Mutating a nanobody against a Corynebacterium DUF2218 protein

The target, a DUF2218 domain-containing protein from Corynebacterium: MTTESTAHVITDRPGRYGKQLTSHLGRRLQSSWDAEAEHGQITFGGEEFSGGLVGEVTLTAAEGTLLLELTTEEQHVEQIESVVGRHLVGFGKKDELNVSFERSNGTAGTSYTAADAPGPKPREER

The starting binder, a nanobody (VHH): QVQLVESGGGLVQPGRSLRLSCAASGYKINLFIMAWYRQAPGKQRELVASITPLSLTHYADSVKGRFTISRDNGKNTVYLQMNSLKPEDTAVYYCNVRALDYWGQGTQVTVSS

Folding the sequences together gives this model.
């Protein structure tokens, strides 16, 4: 059983972040980015997700917004939202990006801010 | 510019089948989520089915097990196989490129005795 999850990420640079996310995650996942269309996709599957294709996200740059559309097996929706959301807010720390997902299955989607970015905090800032 | 042309609608008896096609031109749809929506008179447009670039599918509860969405990227075309049709399936059916908000003109499906 699949569910849909959608986020509209407000930014003046949606194409830059779309390309950056697909390139970064493309190191471990199948991905593509069409620079002319400013549109891409990332697939989620393999050993990291118990084999097989378990989800896909498409990314579309629009005026002032990066549209993220996720289709996934329901049991993986939170994990995939986390992978996409945490990396994106990490790339956009200086822009203070927010990623909030809305799901079609009636459950609350997850949300991410700069505090959720992957990586250790610098010691001098403690 | 993208053009979407739906076809395959018509008048059929309950329990019969129809296959809708949506041919896209002016743009390759292979990396986009494609969807079928429908709108009955006096009702809001509702999602029927969607399909991802690698063919993950999603269906409205009302059509699960009866309808099948598919795509043929070589023909730049999306299909909706509608089996076991019911009078409640009567509507105009629209093809949509989800992220670009591109819509076809629609094809009428009427299921009537």
């Amino acid at each position: 059983m699949t569910t849909e999850s959608t986020a509209h990420v407000i930014t003046d640079r949606p194409g830059r972040y779309g390309k950056q996310l697909t390139s970064h995650l493309g190191r471990r996942l199948q991905s593509s980015w069409d620079a002319e269309a400013e549109h891409g996709q990332i697939t989620f599957g393999g050993e990291e997700f118990s084999g097989g294709l378990v989800g896909e996200v498409t990314l579309t740059a629009a005026e002032g917004t990066l549209l993220l559309e996720l289709t996934t097996e329901e049991q993986h929706v939170e994990q995939i939202e986390s992978v996409v959301g945490r990396h994106l807010v990490g790339f956009g720390k200086k822009d203070e990006l927010n990623v909030s997902f809305e799901r079609s299955n009636g459950t609350a989607g997850t949300s991410y801010t700069a505090a959720d970015a992957p990586g250790p905090k610098p010691r001098e800032e403690r | 510019q993208v053009q979407l042309v739906e076809s395959g609608g018509g008048l059929v008896q309950p329990g019969r089948s129809l296959r809708l096609s949506c041919a896209a031109s002016g743009y390759k749809i292979n990396l986009f989520i494609m969807a079928w929506y429908r709108q009955a008179p006096g009702k809001q447009r509702e999602l029927v089915a969607s399909i991802t670039p690698l063919s993950l599918t999603h269906y409205a509860d009302s059509v699960k097990g009866r309808f099948t969405i598919s795509r043929d990227n070589g023909k730049n075309t999306v299909y909706l196989q509608m089996n076991s049709l019911k009078p409640e399936d009567t509507a105009v059916y629209y093809c949509n490129v989800r992220a670009l908000d591109y819509w076809g003109q629609g094809t009428q499906v009427t299921v009537s005795s």

The site lies mostly on the target's strands, where Glu4, Glu56 and Glu69 sit among threonines. The binder's CDR1 loop meets target His39, Thr58 and Glu69, CDR2 reaches from Thr2 and Glu4 across to Glu56 and Thr71, and CDR3 touches Glu4, Thr60 and Glu69. Residues are numbered sequentially along each chain, not by an antibody scheme. All structures and binding outcomes here are computed rather than measured.

Each variant is compared with the baseline, the best design so far. Does P53S with H58N increase binding, decrease it or leave it unchanged?

Prediction: A large decrease. In the starting CDR2, Pro53 rests on target Thr58, while His58 hydrogen bonds to the target's Thr2 backbone and leans on Glu4. The variant has no reliable pose. Losing proline's rigidity or histidine's reach could be responsible.

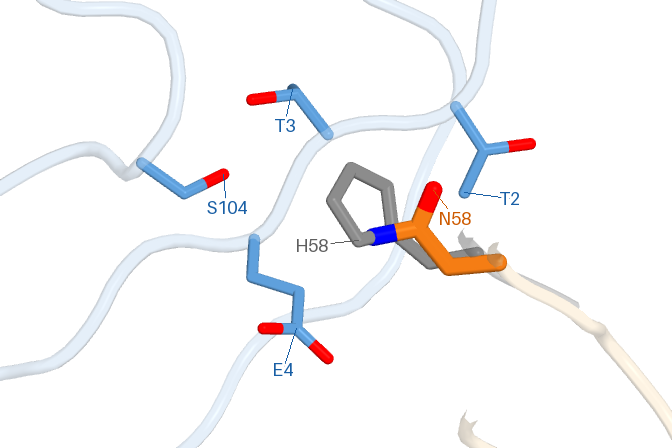
H58N is shown with the old side chain gray, the new one orange, and target Thr2, Thr3, Glu4 and Ser104 blue. Each close-up shows one of several predicted models, with close polar atoms joined by dashes; the text counts only contacts that most of the models share.

Had the binder carried F32L and I33Y, would it hold the target more firmly?

Prediction: No, far less firmly. In CDR1, Phe32 lies against target His39, and Ile33 against target Thr58 and Glu69. Tyrosine may be too bulky there, but the variant cannot be placed with confidence, and either mutation could be at fault.

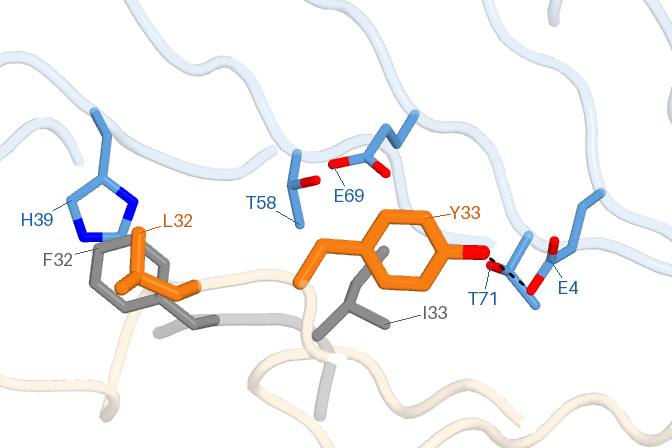
I33Y and F32L near target Glu4, His39, Thr58 and Glu69.

Is a variant with F32Y and T52H worth synthesizing for tighter binding?

Prediction: No, it probably binds much worse. Thr52 in CDR2 hydrogen bonds to target Glu56 and fits against Thr71. A histidine ring may not suit that space, though no dependable pose emerges to show it.

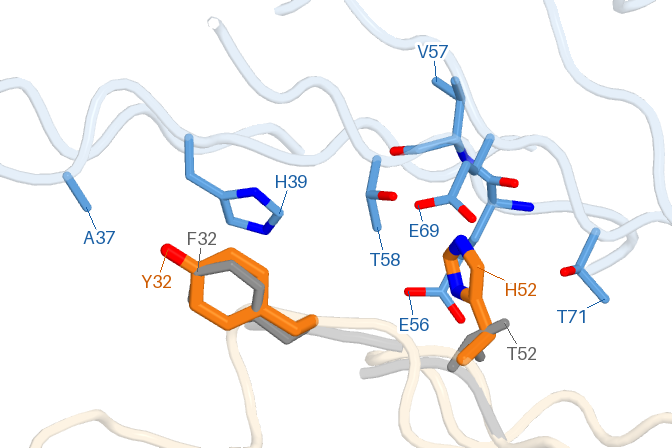
T52H and F32Y, laid onto the baseline's pose, near target His39, Glu56 and Thr71.

Is binding lost with F32Y alone?

Prediction: No, it improves. Tyr32 keeps the aromatic contact with target His39, and binder Pro53 now also touches target Glu56. The added hydroxyl shows no hydrogen bond to explain the gain. F32Y joins the baseline, and suspicion for the previous loss falls on T52H.

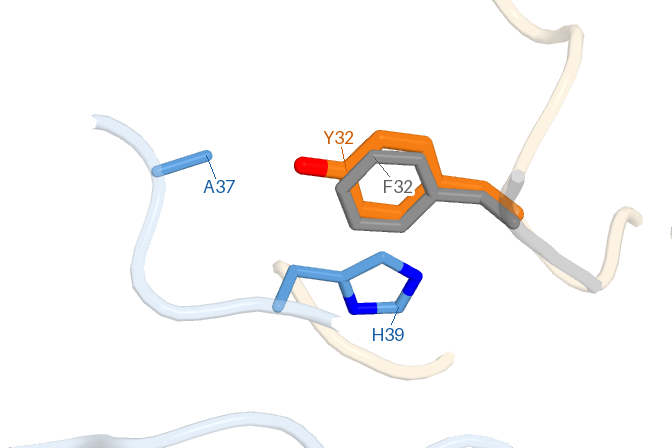
F32Y beside target Ala37 and His39.

How should we classify binding with Y32Q and I33V: increased, decreased or unchanged?

Prediction: Sharply decreased. CDR1 gives up the ring against target His39 and shortens the side chain against Thr58 and Glu69. No convincing pose remains, plausibly because both mutations remove packing surface.

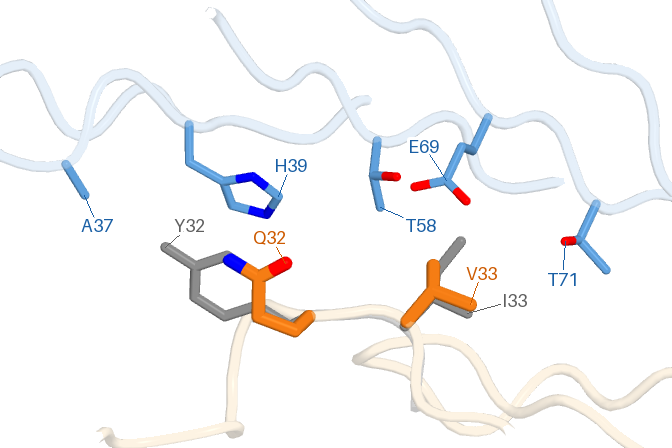
I33V and Y32Q near target His39, Thr58 and Glu69.

Would A99V give the binder a firmer hold?

Prediction: No, a much weaker one. Ala99 in CDR3 sits against target Thr60, and with valine the binder finds no settled position. This mutation stands alone, so the result suggests there is little room here for a branched side chain.

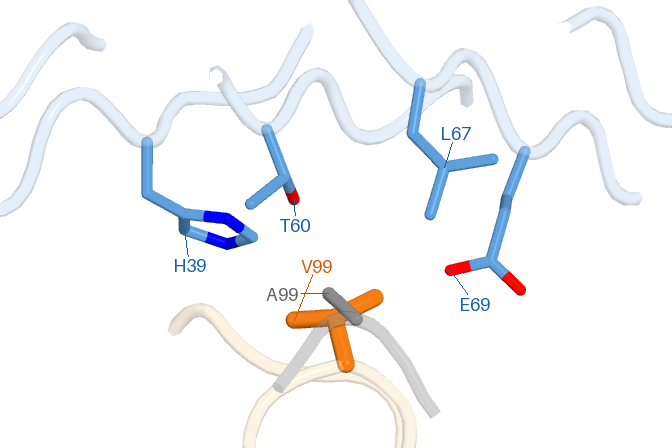
A99V among target His39, Thr60, Leu67 and Glu69.

If we want tighter binding, should we make L54R with L56K?

Prediction: No, it likely binds far worse. In CDR2, Leu54 covers target Thr43 and Glu56, and Leu56 covers target Leu53, Gly55 and Thr71. Positive charges look attractive near a glutamate, yet the variant has no trustworthy pose. The leucines' nonpolar packing may matter more.

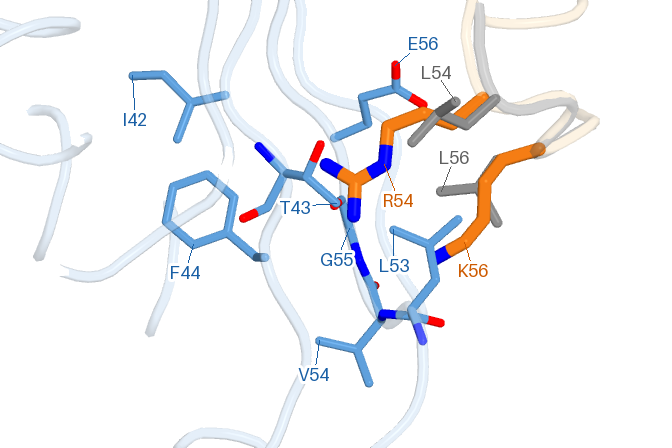
L54R and L56K, laid onto the baseline's pose, near target Thr43, Leu53, Gly55 and Glu56.

Do P53N and L54N together cost binding?

Prediction: Yes, it declines steeply. Binder Pro53 and Leu54 lie across target Thr43, Glu56 and Thr58, and the Leu54 backbone hydrogen bonds to Glu56. Asparagines may loosen this stretch of CDR2 and pack less well, although the variant's placement is too uncertain to tell.

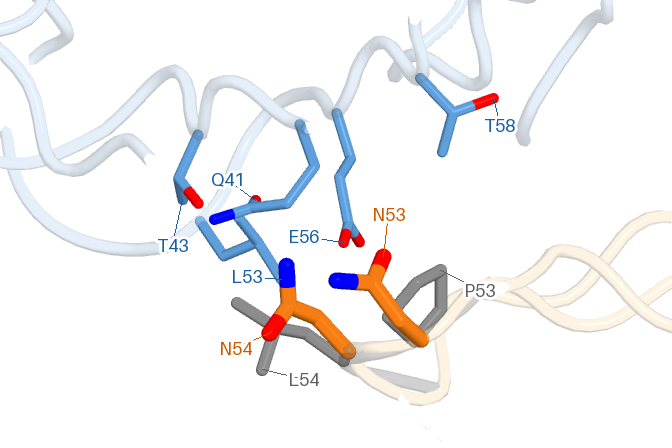
L54N and P53N, laid onto the baseline's pose, near target Thr43, Glu56 and Thr58.

With L31V and L56F, does binding rise, fall or stay level?

Prediction: It falls a long way. Leu31 in CDR1 hydrogen bonds to target His39 through its backbone, whereas binder Leu56 nestles against target Leu53, Gly55 and Thr71. Valine might distort its loop, or phenylalanine might fit poorly. Without a reliable pose, both remain guesses.

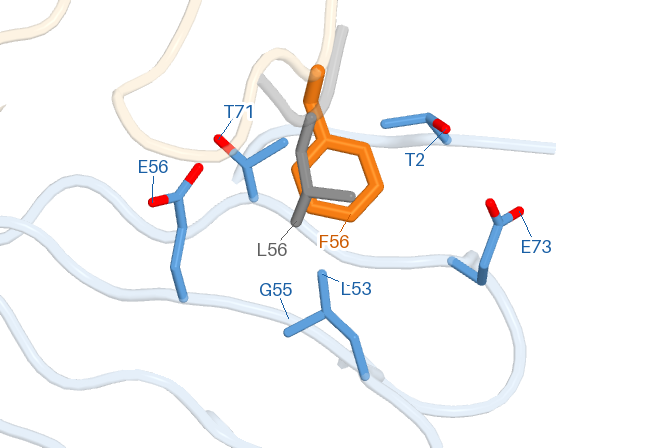
L56F near target Leu53, Gly55 and Thr71.

Had the binder carried P53S and H58F, would its grip be stronger?

Prediction: No, far weaker. In the baseline, His58 hydrogen bonds to target Ser104 and the Thr2 backbone, which a phenylalanine side chain cannot do. The variant does not dock convincingly, but P53S also appears in an earlier loss, so we cannot single out H58F.

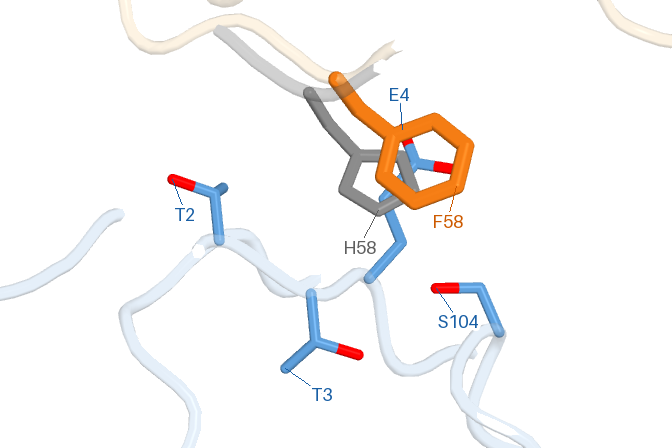
H58F beside target Thr2, Thr3, Glu4 and Ser104.

Does Y32Q with T57L merit synthesis as a tighter binder?

Prediction: No, expect much worse binding. Binder Tyr32 again surrenders its ring against target His39. Thr57 in CDR2 bonds to target Thr2 through its backbone, which leucine could in principle preserve. That makes Y32Q a reasonable suspect, though no clear pose supports the inference.

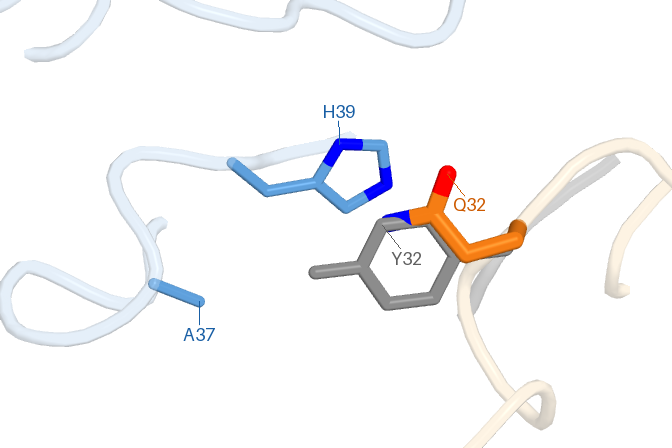
Y32Q beside target Ala37 and His39.

Is binding lost with T52R and T57H?

Prediction: Yes, it drops heavily. The baseline's hydrogen bonds run from Thr52 to target Glu56 and from the Thr57 backbone to target Thr2, while the variant's contacts cannot be established. Arginine could pair with glutamate, but like histidine it may be too large for position 52.

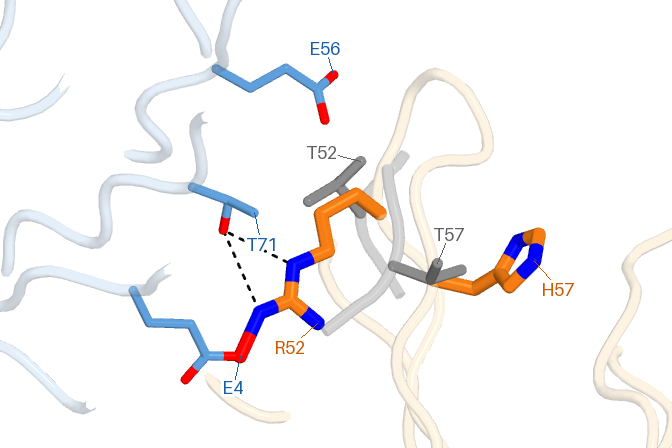
T52R and T57H near target Glu4, Glu56 and Thr71.

Is binding increased, decreased or unchanged by I33H with A99P?

Prediction: Greatly decreased. Binder Ile33 contacts target Thr58 and Glu69, and Ala99 contacts target Thr60. The variant yields no credible arrangement. A ring may fit badly at 33, or proline may constrain CDR3 at a position that already rejects valine.

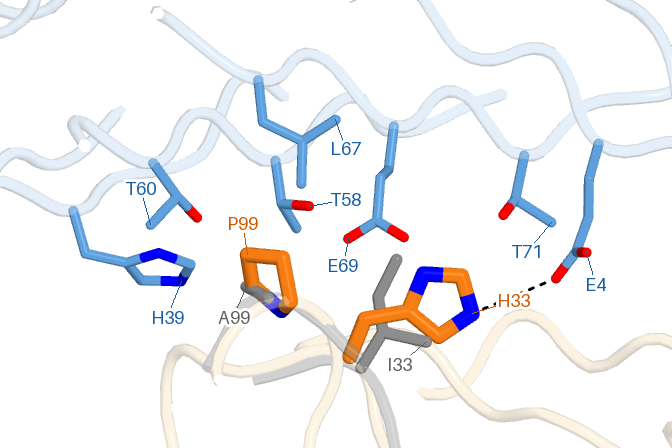
I33H and A99P near target Thr58, Thr60 and Glu69.

Would the binder hold on more firmly with L31R and T57A?

Prediction: Yes, more firmly. Arg31 keeps the backbone hydrogen bond to target His39, and Ala57 keeps the one to target Thr2, which may be why these side chains can change. Binder Leu56 shifts from target Leu53 and Gly55 toward Thr2, and Pro53 leaves target Glu56. These contacts do not clearly explain the gain. Both mutations enter the baseline.

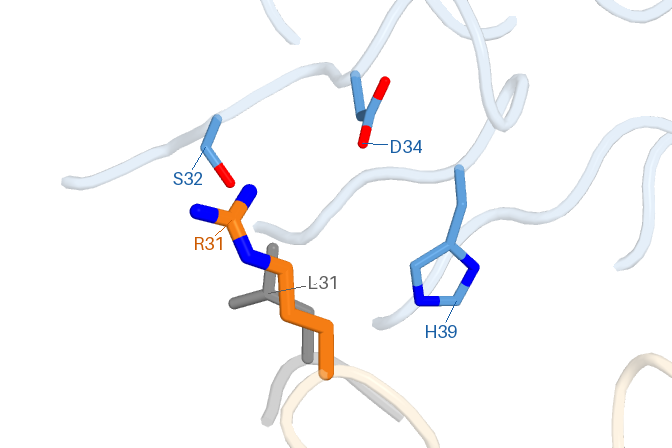
L31R near target Ser32, Asp34 and His39.

Is I33K with H58Y worth making if the goal is tighter binding?

Prediction: Yes, likely worth it, with a large gain. Where Ile33 only lay against target Thr58 and Glu69, Lys33 lies against Glu4 and Glu69 and forms salt bridges with both. Tyr58 drops histidine's bond to target Thr2, keeps the one to Ser104, and spreads over Thr3, Glu4 and Ser104. Binder Arg98 gives up its salt bridge to target Glu4 and picks up Leu67.

Lysine's flexible, positive side chain seems suited to this acidic patch, and tyrosine offers a broad ring that can still hydrogen bond. We cannot divide the credit, and both are carried into the baseline.

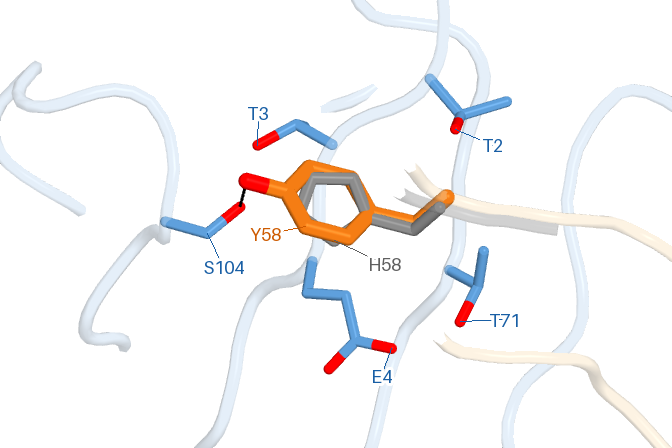
H58Y beside target Thr2, Thr3, Glu4 and Ser104.

Does binding suffer with T52N and P53H?

Prediction: Yes, severely. These mutations replace the threonine bonded to target Glu56 and the proline resting on target Thr58, leaving the pose unresolved. Asparagine can also hydrogen bond, so the trouble may lie in the shape of CDR2.

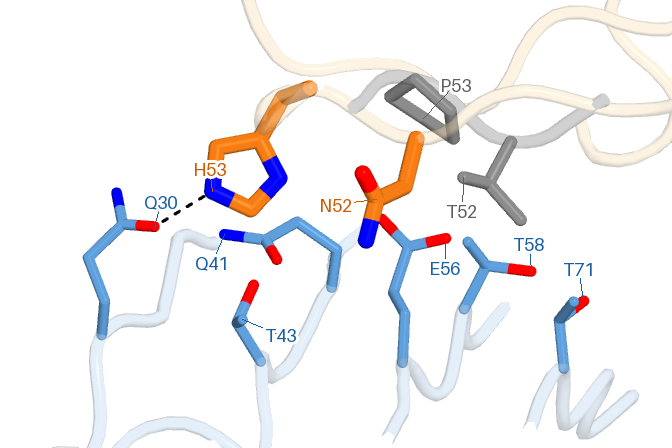
P53H and T52N near target Glu56, Thr58 and Thr71.

Does P53A by itself raise binding, lower it or leave it alone?

Prediction: It lowers it greatly. Binder Pro53 rests on target Thr58, whereas Ala53 only grazes Glu56. Here the proline is isolated, and its ring probably supplies both packing and loop shape. Its removal may also contribute to the earlier losses involving this position.

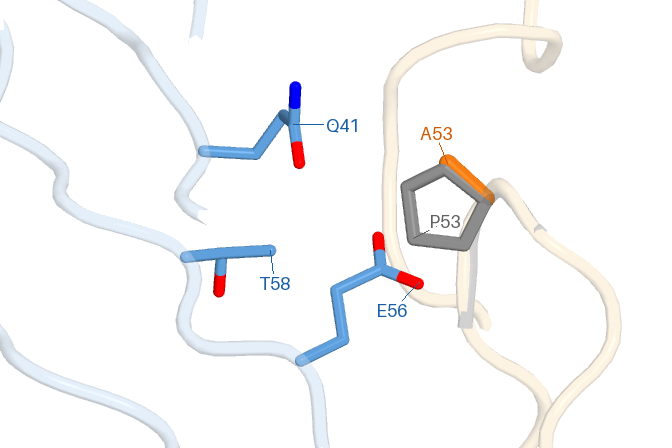
P53A near target Gln41, Glu56 and Thr58.

Had the binder carried L56T and Y59F, would it hold more tightly?

Prediction: No, less tightly. Thr56 gains a hydrogen bond to target Glu56 but forfeits leucine's packing against Thr2, Gly55 and Thr71. Binder Ala57 also loses its bond to target Thr2, and Lys33 its packing against Glu69. Position 59 in CDR2 makes no lasting contact either way, so the new bond seems a poor trade for the leucine.

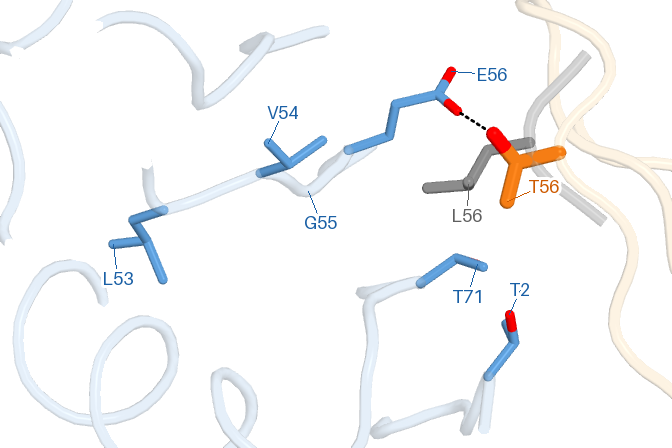
L56T near target Thr2, Gly55, Glu56 and Thr71.

Would S50Y be worth synthesizing for a tighter hold?

Prediction: No, it probably binds far worse. Ser50 in CDR2 hydrogen bonds to target Glu4, while Tyr50 leans on Thr71 instead. Neighboring contacts rearrange, and binder Leu56 and Ala57 both let go of target Thr2. The large ring appears to displace the loop.

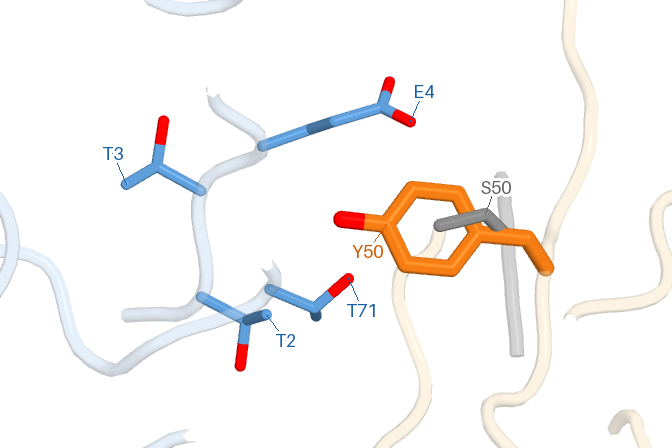
S50Y near target Thr2, Thr3, Glu4 and Thr71.

The best design overall carries L31R, F32Y, I33K, T57A and H58Y. It is predicted to bind far better than the start, with a confidently modelled interface.

Its sequence: QVQLVESGGGLVQPGRSLRLSCAASGYKINRYKMAWYRQAPGKQRELVASITPLSLAYYADSVKGRFTISRDNGKNTVYLQMNSLKPEDTAVYYCNVRALDYWGQGTQVTVSS

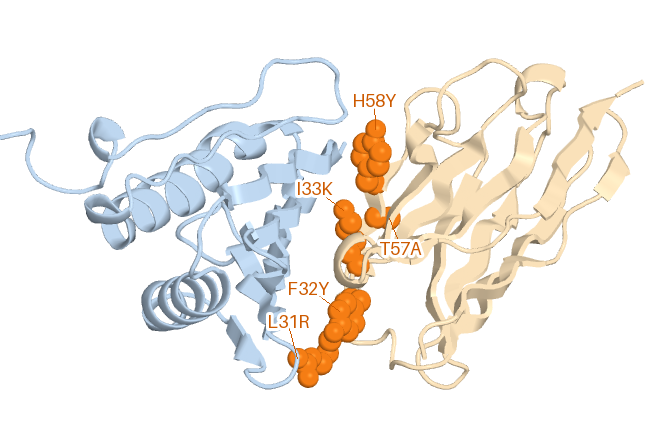
The final complex, with the target pale blue, the binder pale orange and the side chains that differ from the start as orange spheres.

So what does this target want from a binder? The predictions favor a lysine at binder position 33, between target Glu4 and Glu69, together with a tyrosine at 58 that covers Thr3 and Glu4 and bonds to Ser104. They also favor tyrosine at 32 against target His39. Positions 31 and 57 bond through their backbones, and arginine and alanine do well there as a pair.

Elsewhere the predictions favor keeping the binder's small hydroxyl residues, Ser50 and Thr52, for target Glu4 and Glu56, its Pro53 on target Thr58, its leucines at 54 and 56 for nonpolar packing, and its small Ala99 against target Thr60. They argue most directly against bulk at 50 or 99 and against losing the proline. Positive charge appears to need careful placement even on this acidic site, since the variants that put it at 52, or at 54 and 56, are predicted to bind much worse.